A binding site on the DUF1127 domain-containing protein from Rhodobacteraceae bacterium HTCC2150 posed a problem of mixed chemistry. Its helices and loops set leucine, isoleucine and methionine beside charged residues, so a nanobody had to cover nonpolar surface without depriving polar groups of partners. Nothing described here was measured; all structures and outcomes were computed.

Target sequence: MTYVNLTQTQNGFLANLMDTLSSTFAKIGQDLIKKRMYRITVKELSALSGSELADLGIHRAQIRSIAYEGAYGAE

Starting nanobody: EVQLVESGGGLVQTGDSLRLSCAASGSTEIHVLMAWFRQAPGKQRELVARVDIFGYANYADFAKVRFTISRDTAKQTVYLQMSSLRPEDTAVYYCAVIAGGRLYWGQGTQVTVSS

Predicted structure:
């Protein structure tokens, strides 16, 4: 009997394909969220006065690096 | 507008621990930063710690070892765990948040550490 079990082959192939697509979309989604939060953080810190930034221990030149560290720096 | 309510302050002895809480309400905006400050009598207000929306924290030098900041985004609450308290930690502790491009302050909670 030479039945090829297409269901087993398709399940393995489809499961692997579904895992690959799912992880790719999750990666893209995470990257978009990080980028959006980075931009919001830069915008909101940039709106503060120099004295408000100084109270927080932030120099205006540091705003981008601080936002980047938050979004991407905890590897 | 954002309203901040601090709690958890009190009188403790040297070596004790305290956990401060600050609940934020009255805004649907993202709190991009939450922070704790303190002001001892006769001194300028100083940053203790701040934490961003990702949970990444920064500490003043005096706080790096003994204090931990954290936040619960679902409850819009920031915490300060203070350990090994010393008399020099005696101050009014203030919560602050950044939302909508503005910095908001709480009313403060007194922490007193006796010898």
């Amino acid at each position: 009997m030479t039945y090829v079990n297409l269901t087993q082959t398709q399940n393995g192939f489809l499961a692997n394909l579904m895992d690959t697509l799912s992880s790719t979309f999750a990666k893209i989604g995470q990257d978009l969220i990080k980028k959006r939060m980075y931009r919001i953080t830069v915008k909101e810190l940039s709106a503060l006065s120099g004295s408000e930034l100084a109270d927080l221990g932030i120099h205006r030149a540091q705003i981008r690096s601080i936002a980047y560290e938050g979004a991407y720096g905890a590897e | 507008e954002v309203q901040l309510v601090e709690s958890g302050g009190g009188l403790v002895q040297t070596g004790d621990s305290l956990r401060l809480s600050c609940a934020a309400s009255g805004s649907t905006e993202i709190h991009v930063l939450m922070a704790w400050f303190r002001q001892a009598p006769g001194k300028q207000r100083e940053l203790v710690a701040r934490v961003d929306i990702f949970g990444y924290a920064n500490y003043a030098d005096f706080a790096k070892v003994r204090f931990t900041i954290s936040r619960d985004t679902a409850k819009q609450t920031v915490y300060l765990q203070m350990s090994s308290l010393r008399p020099e930690d005696t101050a009014v502790y203030y919560c602050a948040v950044i939302a909508g491009g503005r910095l908001y302050w709480g009313q403060g909670t007194q922490v007193t550490v006796s010898s």

Residues are numbered sequentially along each chain, without an antibody numbering scheme, and all substitutions were in the nanobody. At the start, its CDR1 lay against target M37 and E44, its CDR2 reached target M37, L56, I58, G70 and A71, and its CDR3 met target E44, L48, E52 and L56. Framework residues covered target D55 and L56. Each candidate was built on and compared with the baseline, the best design up to that point.

The first candidate was Y56->I + G101->R. In CDR2, Y56 had grazed target E69, while in CDR3 the backbone of G101 had hydrogen-bonded to target E44. The predicted effect was that binding became neither stronger nor weaker, and the baseline stayed. I56 grazed target G70. R101 kept the backbone bond and packed against target A47, but its charge lay near target K43, which may have offset that gain.

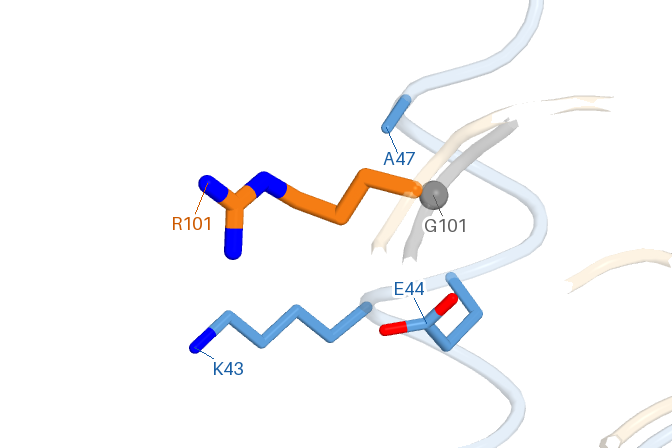
G101->R beside target K43, E44 and A47, with the old side chain gray, the new one orange and target residues blue. In every panel, a dashed line is a polar contact in that particular model; the text follows the consensus of the predictions, so the two can differ.

In V32->R + R50->Y, V32 of CDR1 had rested on target E44, and R50 of CDR2 had bonded to the backbone of target L56 and lain against target I58. Interaction was predicted to be strongly disfavoured. No reliable pose emerged. Arginine may have been too long for position 32, and tyrosine may have failed to replace the hydrogen bond.

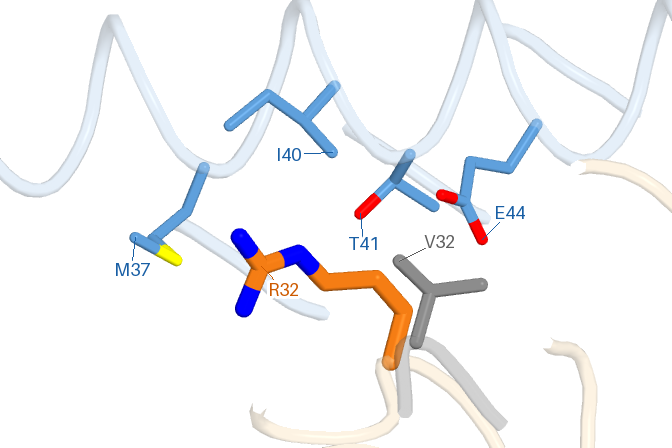
V32->R with target M37, I40, T41 and E44.

Next came I98->L + G101->R, both in CDR3. I98 had contacted target L48 and L56, and G101 had made the backbone bond. Computed binding improved, and this became the baseline. L98 lay against target E44, L45 and L48, R101 behaved as before, and nanobody L103 drew back from target E52. Leucine branches farther from the backbone and may have fitted this helical surface better, although neither substitution was tested alone.

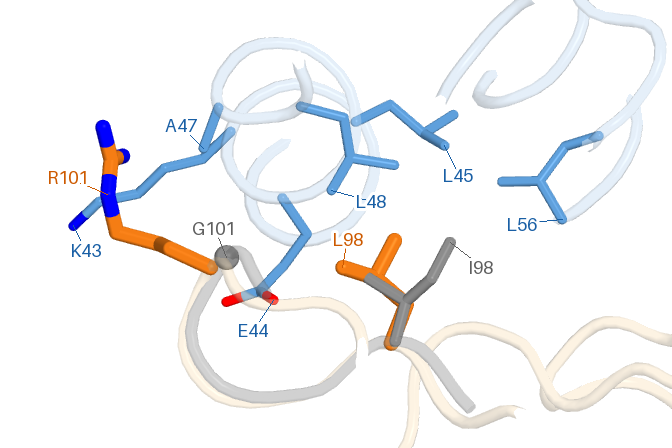
I98->L + G101->R with target K43, E44, L45, A47, L48 and L56.

R102->D + L103->F altered two marginal CDR3 contacts, R102 with target E44 and L48, and L103 with target L48 and E52. The predicted effect was much weaker binding, despite F103 settling onto target L48 and L56. D102 still brushed target E44, so placing an acid near another acid may have outweighed the added packing.

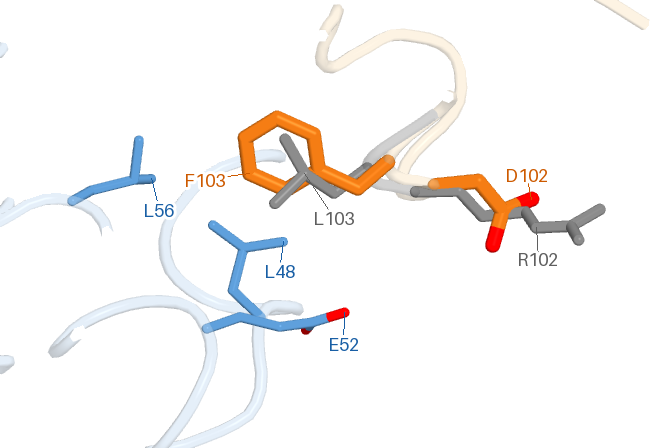
R102->D + L103->F with target L48, E52 and L56.

In Y56->P + L103->Y, Y56 had by now hydrogen-bonded to and rested on target E69, while L103 had skimmed target L48 and E52. Modelled interaction was heavily disfavoured, and the complex could not be placed confidently. Proline may have distorted CDR2, or tyrosine crowded the CDR3 edge.

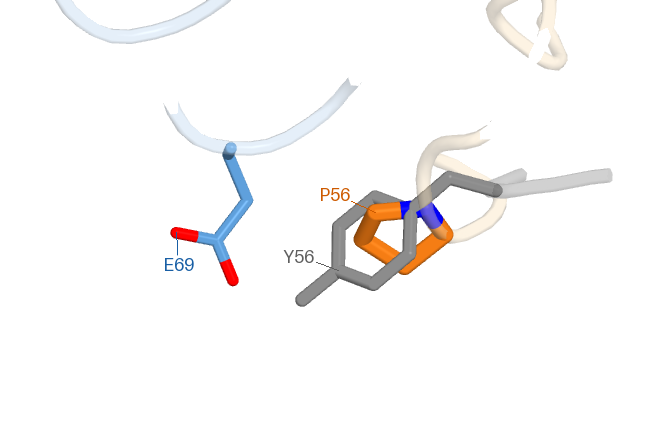
Y56->P with target E69.

V32->L + G100->N replaced a valine lying on target T41 and E44 and a CDR3 glycine whose backbone bonded to target E44. Binding was expected to deteriorate sharply. With no dependable pose, the cause was uncertain, but both substitutions added bulk where the chains approached closely.

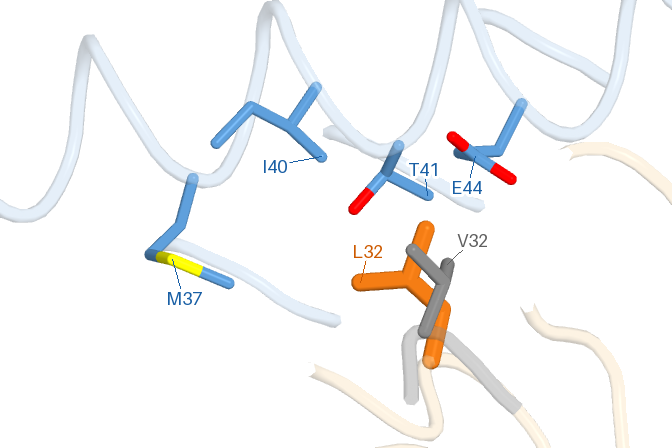
V32->L with target M37, I40, T41 and E44.

In L98->A + R102->N, L98 had covered target E44, L45 and L48, and R102 had brushed target E44 and L48. The expected result was far weaker binding. Both new residues only grazed target L48, although nanobody L103 moved onto target E52 and L56. Alanine was plausibly too short to cover the leucines, and a positive charge had also gone.

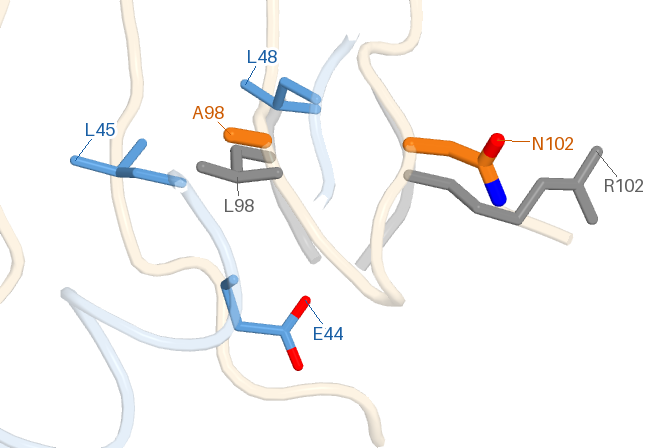
L98->A + R102->N with target E44, L45 and L48.

R101->T + L103->W changed the arginine that bonded to target E44 and lay on target A47 near K43, along with the leucine skimming target L48 and E52. Interaction was predicted to be greatly disfavoured, with no trustworthy pose. Branched threonine may have strained the turn, or tryptophan may have been too large.

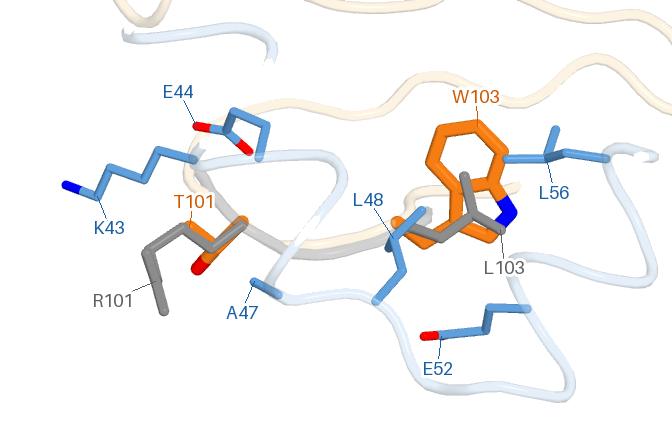
R101->T + L103->W with target K43, E44, A47, L48, E52 and L56.

In I53->T + L103->V, I53 of CDR2 had rested on target M37, and L103 again had only light contacts. Computed binding deteriorated greatly. T53 still met target M37, V103 packed against target L48 and L56, and nanobody F54 and W105 gained contacts. However, nanobody F37 left target D55, nanobody L47 left target L56, and nanobody R50 lost its hydrogen bond. The new packing apparently came at the expense of established anchors.

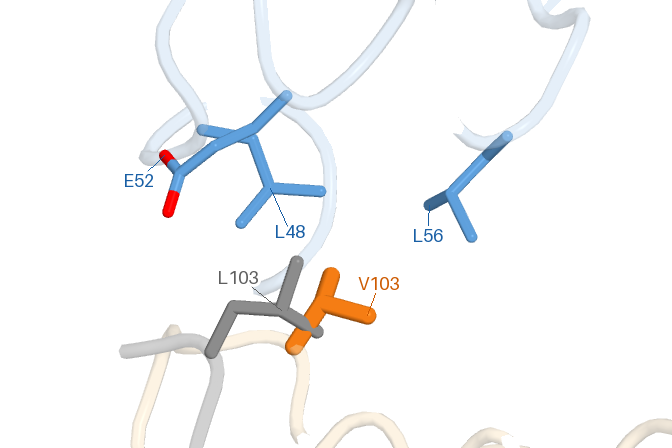
L103->V with target L48, E52 and L56.

L98->V + R102->K revisited the leucine on target E44, L45 and L48 and the arginine near target E44 and L48. Predicted binding became neither stronger nor weaker, so the baseline stood. V98 held only target L48, K102 grazed that residue, and nanobody L103 gained target E52 and L56. Compared with L98->A + R102->N, this pair retained more nonpolar bulk and the positive charge, either of which could explain the tolerance.

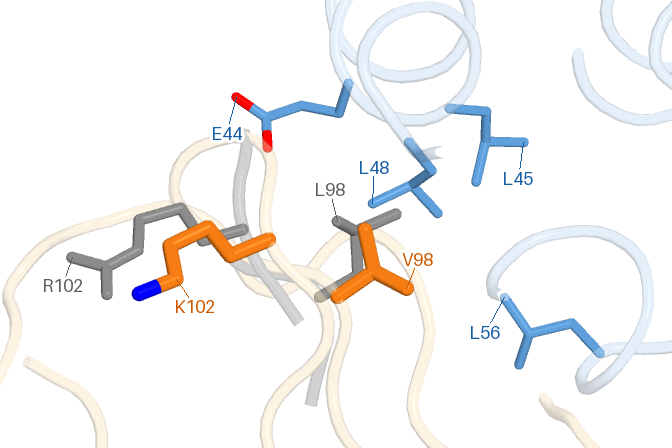
L98->V + R102->K with target E44, L45, L48 and L56.

In L33->A + F54->G, L33 of CDR1 had skimmed target L45 and L56, while F54 of CDR2 had spanned target M37, G70 and A71. Modelled interaction was strongly disfavoured, and no convincing pose formed. Removing the ring probably uncovered a broad nonpolar patch, though the shorter side chain at 33 may have contributed.

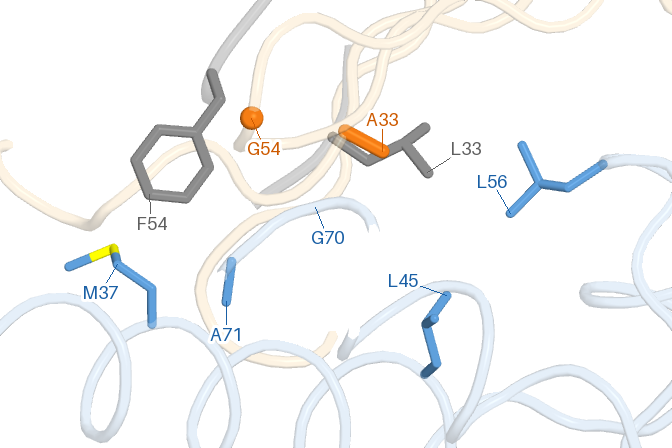
L33->A + F54->G with target M37, L45, L56, G70 and A71.

V32->T + R102->Y exchanged the valine on target T41 and E44 and the arginine bordering target E44 and L48. Binding was expected to deteriorate. T32 hydrogen-bonded to target E44, but Y102 found no lasting contact, and nanobody R101 traded its backbone bond to target E44 for packing. The new bond seemingly did not repay the loss of the old one and of a positive charge.

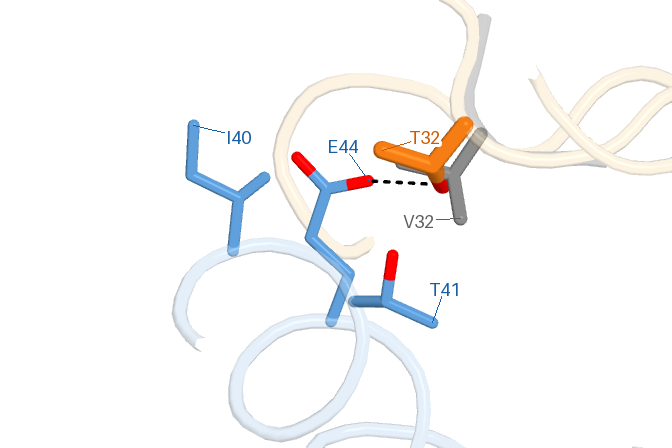
V32->T with target I40, T41 and E44.

In L33->V + N58->L, L33 had lightly touched target L45 and L56, and N58 of CDR2 had lacked a stable contact. The predicted effect was stronger binding, and the pair entered the baseline. V33 kept the same light contacts, while L58 brushed target L56 and G57. Nanobody L103 regained target E52, and nanobody Y56 stopped packing on target E69. A nonpolar residue beside target L56 may have helped, but these small changes did not fully explain the gain.

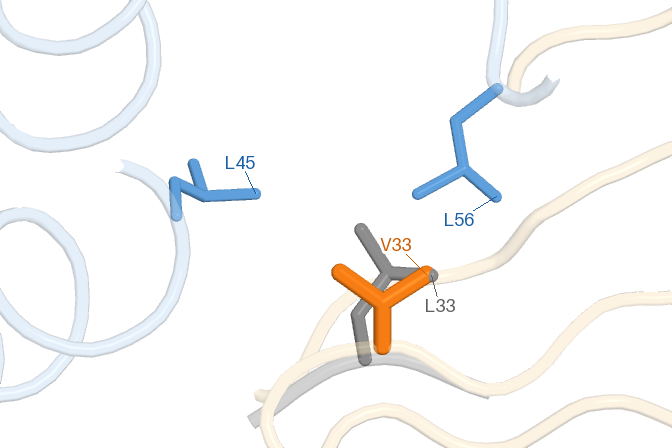
L33->V with target L45 and L56.

A99->Q + R102->S changed two CDR3 residues that had grazed target E44, with R102 also near target L48. Interaction was predicted to be disfavoured. The new residues kept those faint contacts and nanobody R101 pressed against target K43, while nanobody I53 left target M37 and nanobody L103 left target E52. Losing positive charge near an acidic surface was again a possible cause.

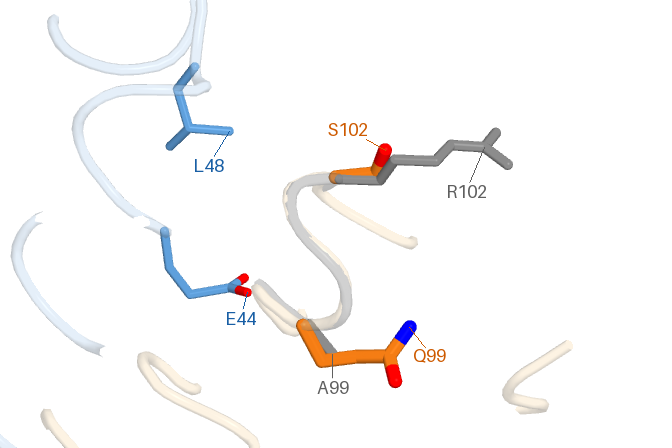
A99->Q + R102->S with target E44 and L48.

In V32->A + R50->G, V32 had lain on target T41 and E44, and R50 had bonded to the backbone of target L56 while covering target L56 and I58. Computed binding deteriorated severely, and no reliable pose remained. Both substitutions removed packing atoms, and glycine could not supply the side-chain hydrogen bond.

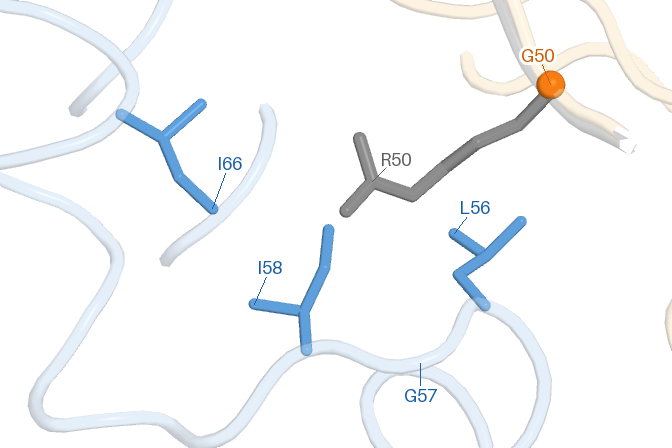
R50->G, superimposed on the baseline pose, with target L56, G57, I58 and I66.

I53->V + A57->K altered CDR2, where I53 had rested on target M37 and A57 had made no lasting contact. The expected effect was stronger binding, and both were carried forward. V53 stayed on target M37, K57 had no steady partner, and nanobody R101 gained packing against target K43. The contacts offered little explanation, though added positive charge may have suited the acidic site.

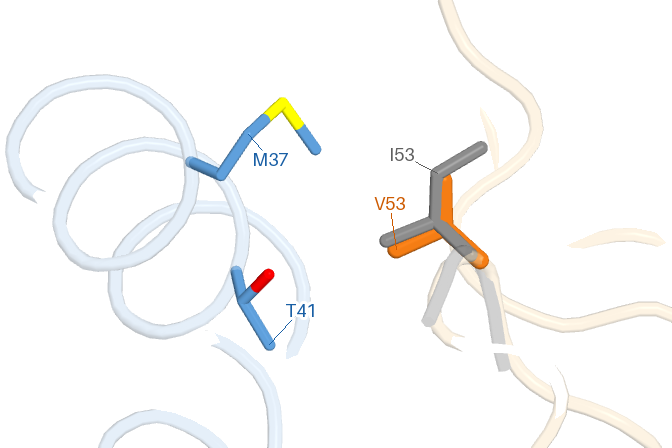
I53->V with target M37 and T41.

In V32->Y + F54->I, V32 had touched target T41 and E44, and F54 had covered target M37, T41, G70 and A71. Modelled interaction was heavily disfavoured, without a dependable pose. Tyrosine may have overfilled position 32, while isoleucine lacked the flat face of phenylalanine.

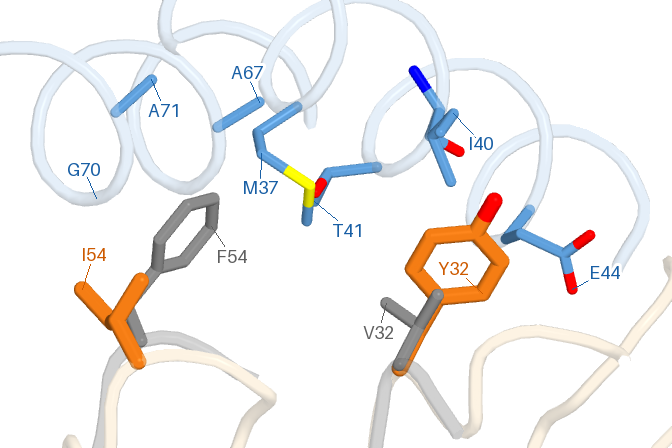
V32->Y + F54->I, superimposed on the baseline pose, with target M37, I40, T41, E44, A67, G70 and A71.

The best design therefore carried L33->V + I53->V + A57->K + N58->L + I98->L + G101->R. It was predicted to bind far better than the starting nanobody, through a confidently modelled interface.

Final nanobody: EVQLVESGGGLVQTGDSLRLSCAASGSTEIHVVMAWFRQAPGKQRELVARVDVFGYKLYADFAKVRFTISRDTAKQTVYLQMSSLRPEDTAVYYCAVLAGRRLYWGQGTQVTVSS

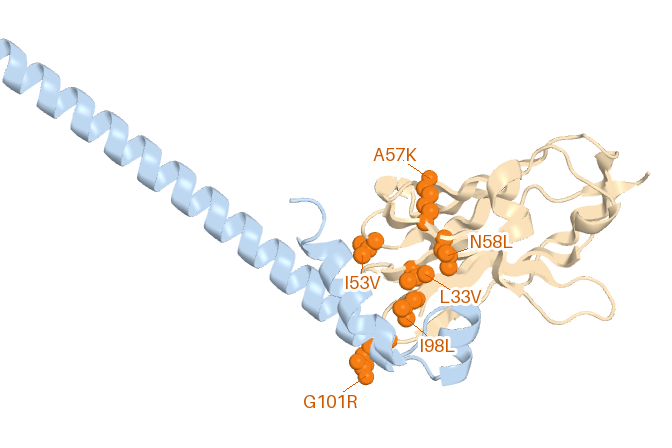
The final complex, with the target pale blue, the nanobody pale orange and side chains differing from the start as orange spheres.

Overall, the predictions favoured fitted nonpolar side chains supported by a few polar anchors. On the nanobody, these included aromatic F54 across target M37, T41, G70 and A71, compact V32 against target T41 and E44, V53 on target M37, and a medium aliphatic residue at 98 beside target L48. Nanobody R50 bonded to the backbone of target L56, and the backbones of nanobody G100 and R101 bonded to target E44. Framework F37 and L47 covered target L56, while framework R45 formed a salt bridge with target D55.

The predictions also favoured keeping a positive residue at nanobody position 102 and leucine at 103. They argued against resizing V32 or making it polar, replacing R50 or F54, shrinking 98 to alanine, and placing aromatics at 103. Because substitutions came in pairs, each of these preferences remained an inference.